The target was organomercurial lyase from Actinomycetes: MQITVLTVPGCPNAPLARQRVTAALAGRHAEVDLVEVHDQAQAVEFGMTGSPTILLDGVDPLADEGAVPSVSCRLYRDEDGAVAGAPSVAALREALGGSGRPEQVAPGD

The starting antibody Fv, with heavy (H:) and light (L:) chains each numbered sequentially, was: VH: EVQLVQSGAEVKKPGESLKISCKGSGYNFDDSHIGWVRQMPGKGLEWMGDIYTGLGTTTYSEKFKVQVTISADKSISTAYLQWSSLKASDTAMYYCARIGDLFGYDQSTIFDYWGQGTLVTVSS VL: DIVMTQTPLSLSVTPGQPASISCRSSQSLVNFLGINKLHWYLQKPGQSPQLLIYKASNRASGVPDRFSGSGSGTDFTLKISRVEAEDVGVYYCSQSFEAPPTFGQGTKVEIK

Predicted complex (target, then binder):
């Protein structure tokens, strides 16, 4: 599993995103890359739909329908309706258990 | 300054147990992995396994998973490598190393800081 | 497991001359972002290993700029532009592209 955290330079939510990815991994082995996206062309190339974006094997498991590449801030809503600058640990953990492919049936626990 | 300080050299006989230690300082010990690397005399480096010290989650090399136990006590910032029954073939230098965290290098299996090593000699 | 093969296994260098070490992997180490998961370590005589180069071409903190890494995919090179006495030791490449992390056999560099 390769995990990529895409952020713009100086993103105030980058630390939160890193912290929640680490918590969701719970000590499991994964290659985690922190990648800065400097302009709109890179956002298109890497698939950043707002900062931060989290990719699992190159796929955003939390992508909204119709989301477009963007260097702007991205907000996430958790299961309780709370809004934050990064996905919840629960959402990340579910995505990691689902093999990181949004169209695939999740593998058995 | 990040430091990993290992316990001292050991001379043992086959069949004896052993637990060696690796104490980390100068960083948040609970937010990283500590890996154990074996170097047999005159040979290269082999990853044995690692532990995420905050939760105690271990991952083992298939070669070593039944031969050693990796553990940690985060209250004293210390990781351990343990044998229940040593063999002469366990004679080697054993290093602990920090696997890079999100503060410096990405969470890739990059050994960014190493302990000084613990020489284990097992002879009859 | 990914096999890492270093050449040469031993190298004698006149002080002040360049040195070059090759590392080849049994499969590609580059991910979809173009990041090569290949790293270099130096183990000086009587010392523990130290990180030299990470992700093919990035020097670790405190590593002199005479050390450089290059390559992509399966073929990688470590270069020392002018070898000094303190550069003596065994150089190892390693991969972190997939578990288990694996090391090359090492290249011993000596001054002649």

All structures and binding effects here were computed rather than measured, and may be mistaken.

The first candidate carried L:Ala99Leu in CDR-L3. The alanine had no assignable contacts, because the starting design could not be placed reliably on the target. The change was predicted to be advantageous, and this became the working design. The leucine rested against target His29, suggesting that its longer nonpolar side chain reached a surface that a methyl group could not.

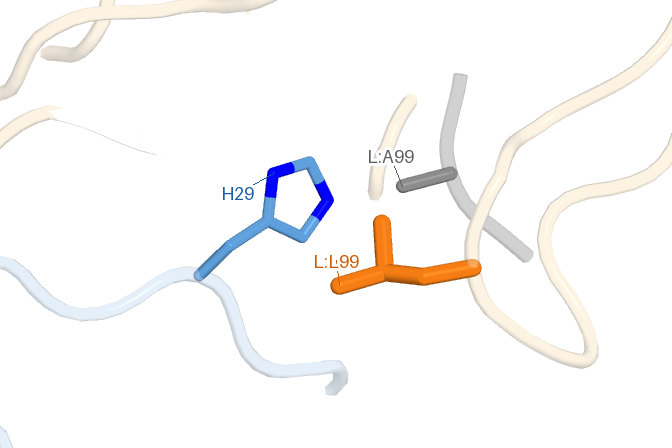
L:Ala99Leu beside target His29, with the old side chain in gray, the new one in orange and the target in blue. Throughout, dashed lines are the polar contacts of just the one model drawn; the description keeps to bonds found in a majority of the models.

H:Thr57Leu replaced a CDR-H2 threonine that hydrogen-bonded to the backbone of target Ala26 and lay against Gly27. It was predicted to be severely damaging. No dependable binding pose remained. Leucine lacks the hydroxyl and was probably also too bulky so near the target's backbone.

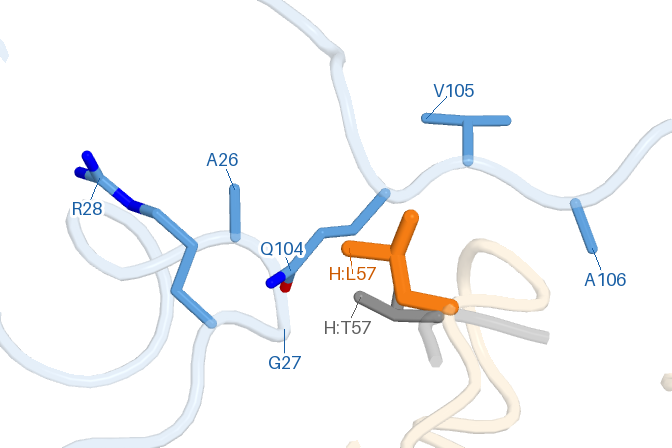
H:Thr57Leu near target Ala26, Gly27 and Arg28.

In the same loop, H:Tyr52Trp enlarged a ring that sat against target Gly27. The prediction was that this was damaging. Tryptophan touched target Ala26 as well as Gly27, but hydrogen bonds from H:Gln107 to the target's Ala30 backbone and from L:Ser96 to target Glu31 disappeared. Accommodating the larger ring may have disturbed other loops.

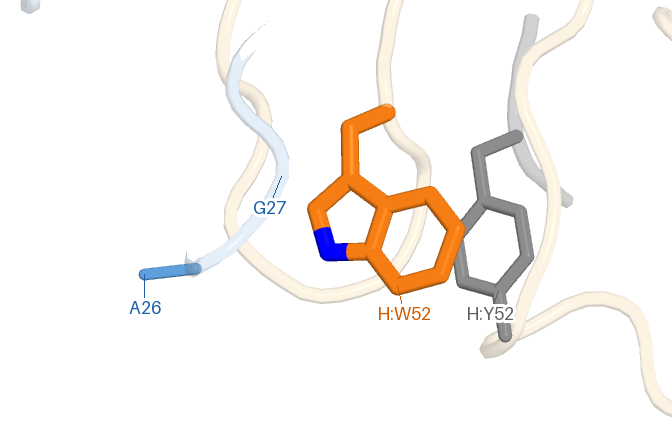
H:Tyr52Trp with target Ala26 and Gly27.

H:Thr109Tyr altered a CDR-H3 residue that leaned on target His29, hydrogen-bonded to His29 and Glu31, and also held Glu31 through its own backbone. This was predicted to be highly damaging. The antibody no longer had a well-defined placement, probably because tyrosine carries its hydroxyl too far out to replace threonine's short-range bonds.

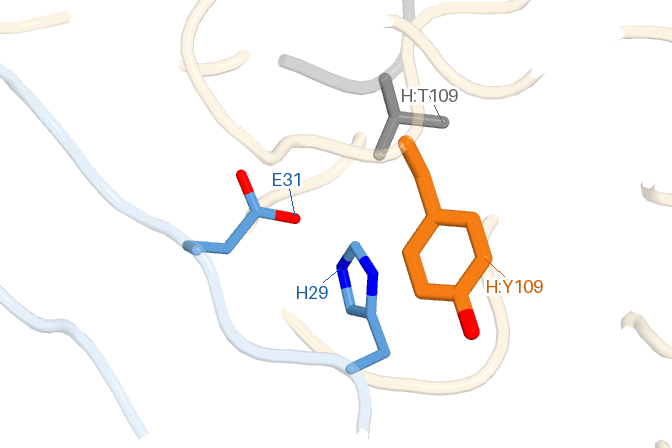
H:Thr109Tyr with target His29 and Glu31.

The next candidate combined H:Tyr105Pro/L:Phe32Ile/L:Phe97Leu. H:Tyr105 had contacted target Arg18 and Leu34, L:Phe32 had covered target Leu55 and Gly58, and the L:Phe97 backbone had bonded to target Gln2. Together the changes were predicted to be damaging. The pose shifted: proline made no lasting contact, isoleucine met target Gln2, and leucine grazed target Glu31. Despite new contacts elsewhere, H:Gln107 lost its bonds to the target backbone at Ala30 and Val32, a plausible cost that could not be traced to any single change.

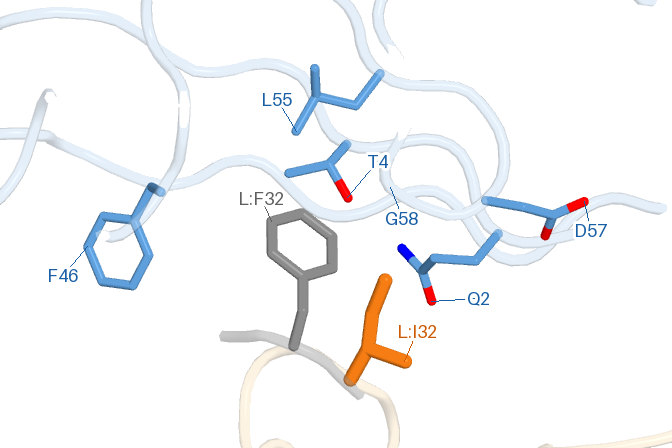
L:Phe32Ile among target Gln2, Thr4, Phe46, Leu55 and Gly58.

H:Tyr105Thr/H:Gln107Asp/H:Ser108Ala replaced the same tyrosine, the glutamine that gripped target Ala30 and Val32, and a serine that skimmed target Glu31 to Asp33. This set was also predicted to be damaging. Its pose was too uncertain to assign contacts. One possible cause was that aspartate, shorter and negatively charged, cannot donate a side-chain hydrogen bond as glutamine does.

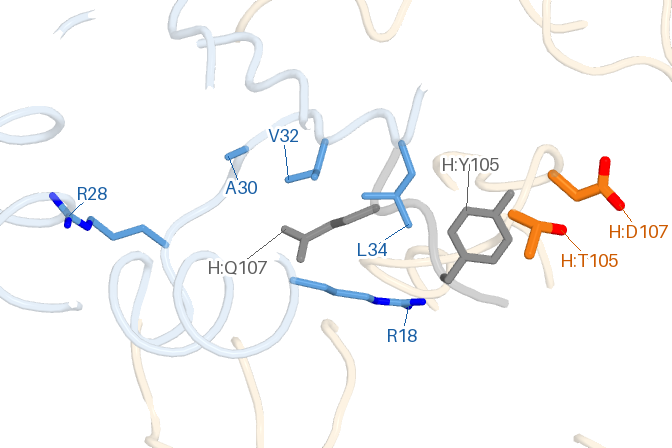
H:Tyr105Thr/H:Gln107Asp laid onto the working design's pose, near target Arg18, Ala30, Val32 and Leu34.

H:Tyr105Glu then changed the tyrosine alone, removing its ring from target Arg18 and Leu34. Predicted to be advantageous, it joined L:Ala99Leu in the working design. Glutamate only brushed Leu34, but H:Asp106 gained contact with target Asp33 and H:Ser108 bonded to target Glu31. The loop may have settled better without the ring. No salt bridge to Arg18 appeared.

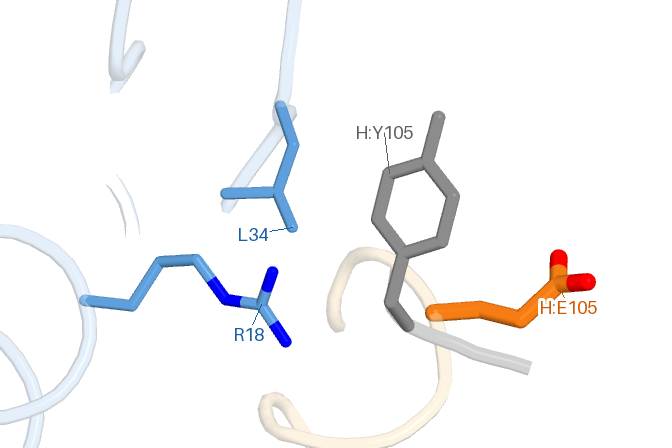
H:Tyr105Glu with target Arg18 and Leu34.

In H:Leu102Pro/H:Phe103Tyr/L:Leu33Val, only the CDR-L1 leucine had consistently touched the target, at Thr4 and Phe46. The combination was predicted to be advantageous, and all three changes were carried forward. Valine kept those contacts and added target Val35, while neighboring L:Phe32 reached target Thr4. The compact, branched side chain may have fitted this largely nonpolar patch better, although the heavy-chain changes, still without stable contacts, could have helped by shaping CDR-H3.

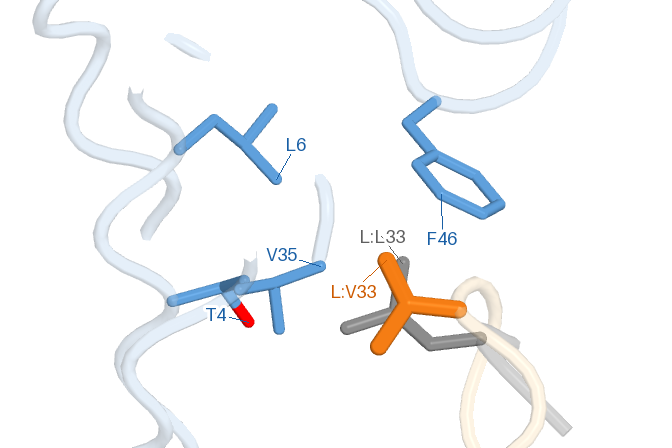
L:Leu33Val with target Thr4, Leu6, Val35 and Phe46.

H:Gly56Tyr/L:Phe32Val/L:Val33Asn changed a glycine with no regular partner, along with the light-chain pair that covered target Thr4, Val35, Phe46, Leu55 and Gly58. The predicted effect was strongly damaging. Tyrosine reached target Gln104 to Ala106, and asparagine bonded to Thr4 and touched Val35, but L:Val32 made only glancing contacts. L:Asn31 lost its bond to target Gln2, and L:Lys55 its salt bridge to target Asp33. Thinner hydrophobic coverage was a likely contributor.

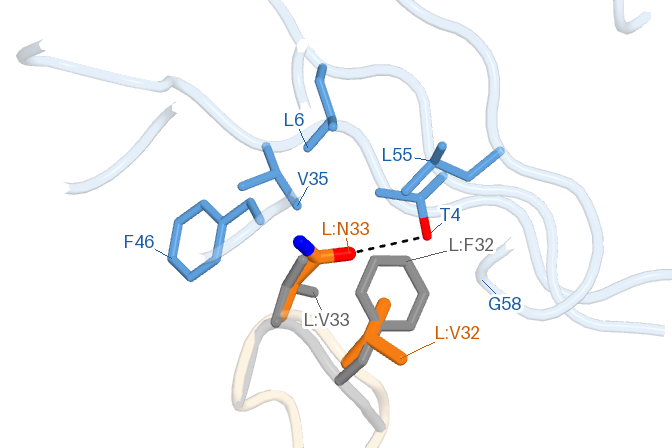
L:Phe32Val/L:Val33Asn with target Thr4, Val35, Phe46, Leu55 and Gly58.

L:Val30Gln exchanged a CDR-L1 residue that had no persistent contact with the target. It was predicted to be tolerated, but was not adopted. Glutamine found no partner either, which probably explained the indifference.

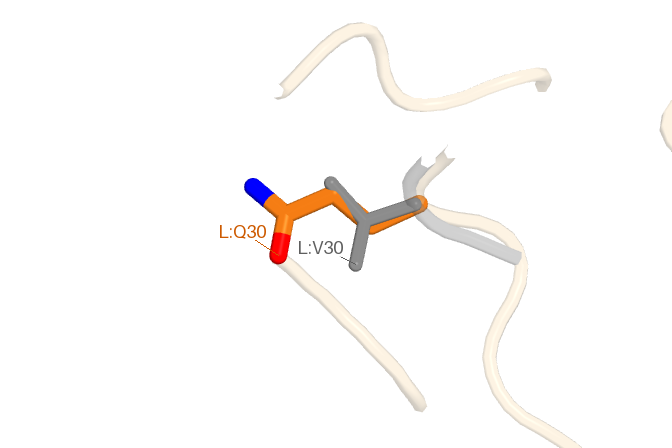
L:Val30Gln, with no target residue near enough to be drawn.

H:Asp106Leu/H:Gln107Ala/L:Phe97Leu removed an aspartate that bonded to the target's Leu34 backbone while sitting against the like-charged Asp33. The glutamine had held target Ala30 and Val32, and the phenylalanine target Gln2. This candidate was predicted to be damaging. H:Leu106 met target Arg18 and Val32, and the other two positions kept only the bonds made by their own backbones. Relief of charge repulsion apparently did not repay the lost side-chain interactions.

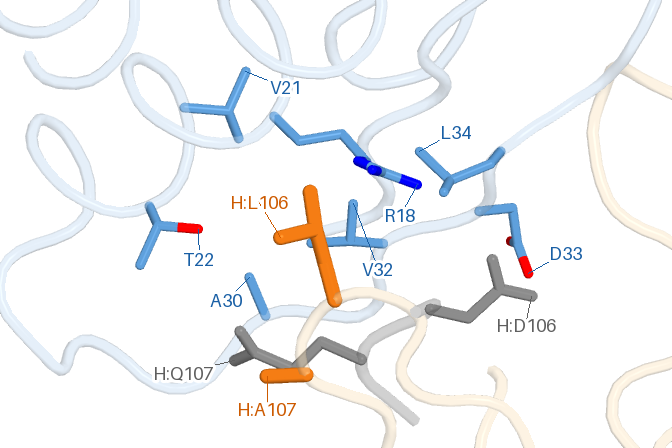
H:Asp106Leu/H:Gln107Ala with target Arg18, Ala30, Val32, Asp33 and Leu34.

H:Glu105Gln neutralized a residue that by now lay against target Leu34 and bonded through its backbone to Arg18. The swap was predicted to be tolerated, and the working design kept glutamate. Glutamine made the same contacts, suggesting that negative charge mattered little here.

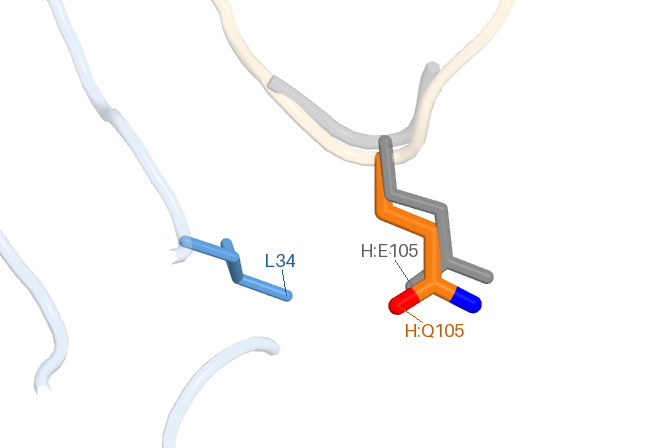
H:Glu105Gln beside target Leu34.

H:Thr57Ser/H:Asp106Gly/L:Ser96Asn altered residues that hydrogen-bonded to target Ala26, Leu34 and Glu31, respectively. In combination they were predicted to be damaging. Serine and asparagine preserved their predecessors' bonds, but glycine scarcely reached target Val32 and Leu34. Links from H:Glu105 to target Arg18, L:Asn31 to target Asp33 and L:Lys37 to target Glu31 also vanished. Glycine may have loosened CDR-H3, though its effect was not isolated.

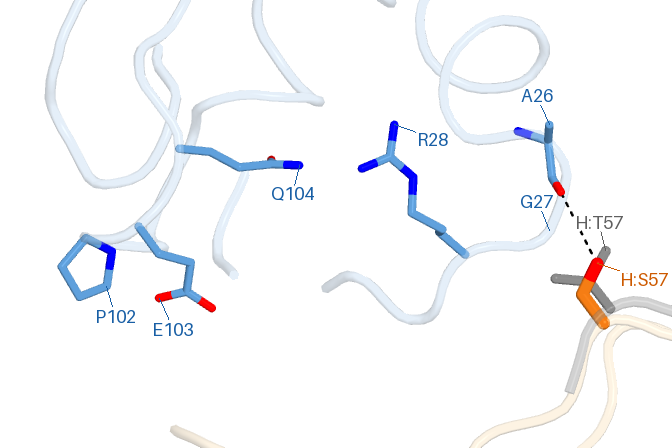
H:Thr57Ser near target Ala26, Gly27 and Arg28.

H:Thr59Phe put a ring where a CDR-H2 threonine touched target His29. It was predicted to be tolerated and was not carried forward. Phenylalanine spread across target Gly27 to His29, but H:Thr57 lost its contacts and H:Thr109 no longer leaned on His29, so gains and losses seemed to cancel.

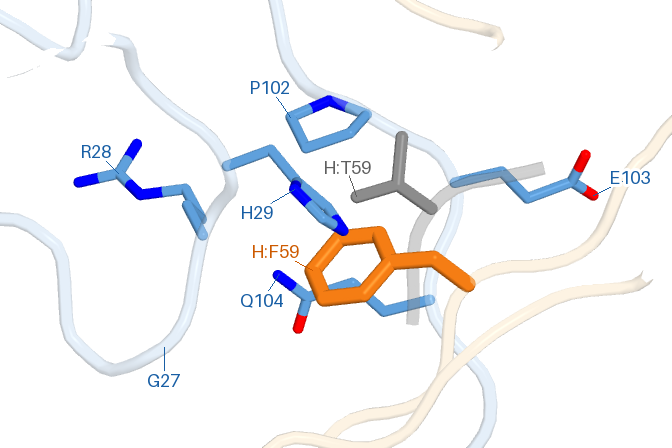
H:Thr59Phe with target Gly27, Arg28 and His29.

H:Tyr52Arg traded the ring over target Gly27 for a flexible, charged chain. The outcome was predicted to be damaging. Arginine still touched Gly27, so the contacts did not explain the decline.

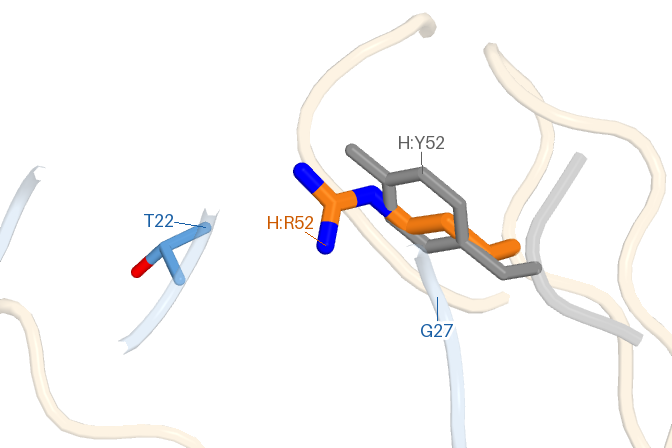
H:Tyr52Arg with target Thr22 and Gly27.

H:Tyr52Ile replaced that same ring on target Gly27 with a branched aliphatic group. This was predicted to be very damaging. The Gly27 contact survived, but H:His33, H:Thr57 and H:Glu105 lost their hydrogen bonds to target Gly27, Ala26 and Arg18, respectively. Taken with tryptophan and arginine, this suggested that a flat ring of tyrosine's size best suited the exposed backbone at the glycine.

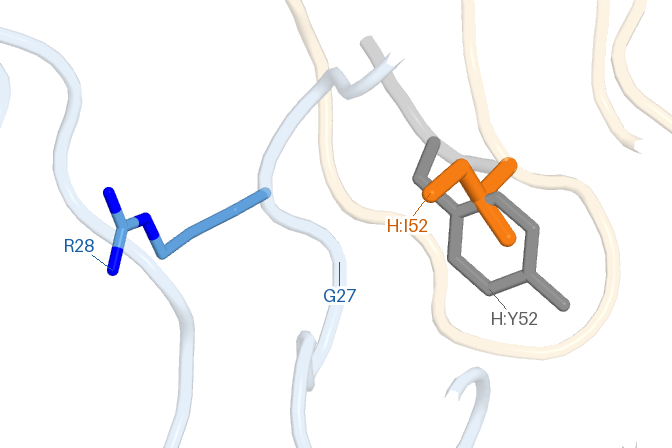
H:Tyr52Ile with target Gly27 and Arg28.

The best design overall, predicted to be far better than the start, carried H:Leu102Pro/H:Phe103Tyr/H:Tyr105Glu/L:Leu33Val/L:Ala99Leu: VH: EVQLVQSGAEVKKPGESLKISCKGSGYNFDDSHIGWVRQMPGKGLEWMGDIYTGLGTTTYSEKFKVQVTISADKSISTAYLQWSSLKASDTAMYYCARIGDPYGEDQSTIFDYWGQGTLVTVSS VL: DIVMTQTPLSLSVTPGQPASISCRSSQSLVNFVGINKLHWYLQKPGQSPQLLIYKASNRASGVPDRFSGSGSGTDFTLKISRVEAEDVGVYYCSQSFELPPTFGQGTKVEIK

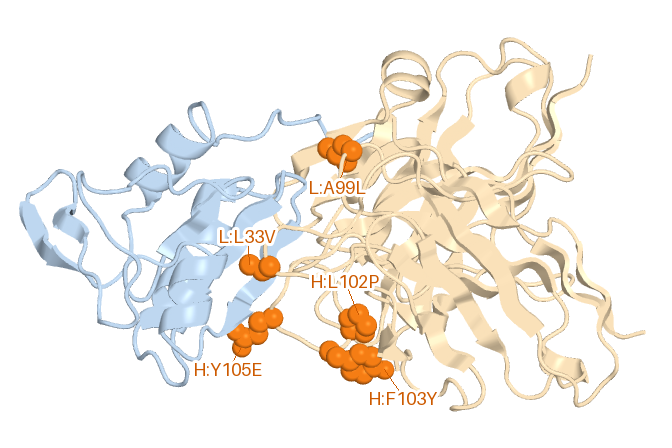
The whole final complex, with the target in pale blue, the binder in pale orange and side chains that differ from the start as orange spheres.

The predictions favored a binder that followed the target's loop and strand from Ala26 to Leu34, often bonding to its backbone. The loop suited tyrosine at H:52, a small side chain such as threonine at H:57, and leucine at L:99 against target His29. Polar H:Asp106, H:Gln107 and H:Thr109 supplied hydrogen bonds, while L:Lys37 and L:Lys55 met the acidic patch of target Glu31 and Asp33. Glutamate or glutamine served at H:105. The neighboring nonpolar surface, around target Val35, Phe46 and Leu55, favored phenylalanine at L:32 and a compact hydrophobic residue at L:33.

The predictions argued against bulk at H:57 or H:109 and against replacing H:Tyr52. Less certainly, since those changes came in groups, they disfavored shrinking L:Phe32, making L:33 polar, or giving up the hydrogen-bonding side chains of H:Asp106 and H:Gln107. Extra contact brought no predicted benefit when it came at the expense of existing hydrogen bonds.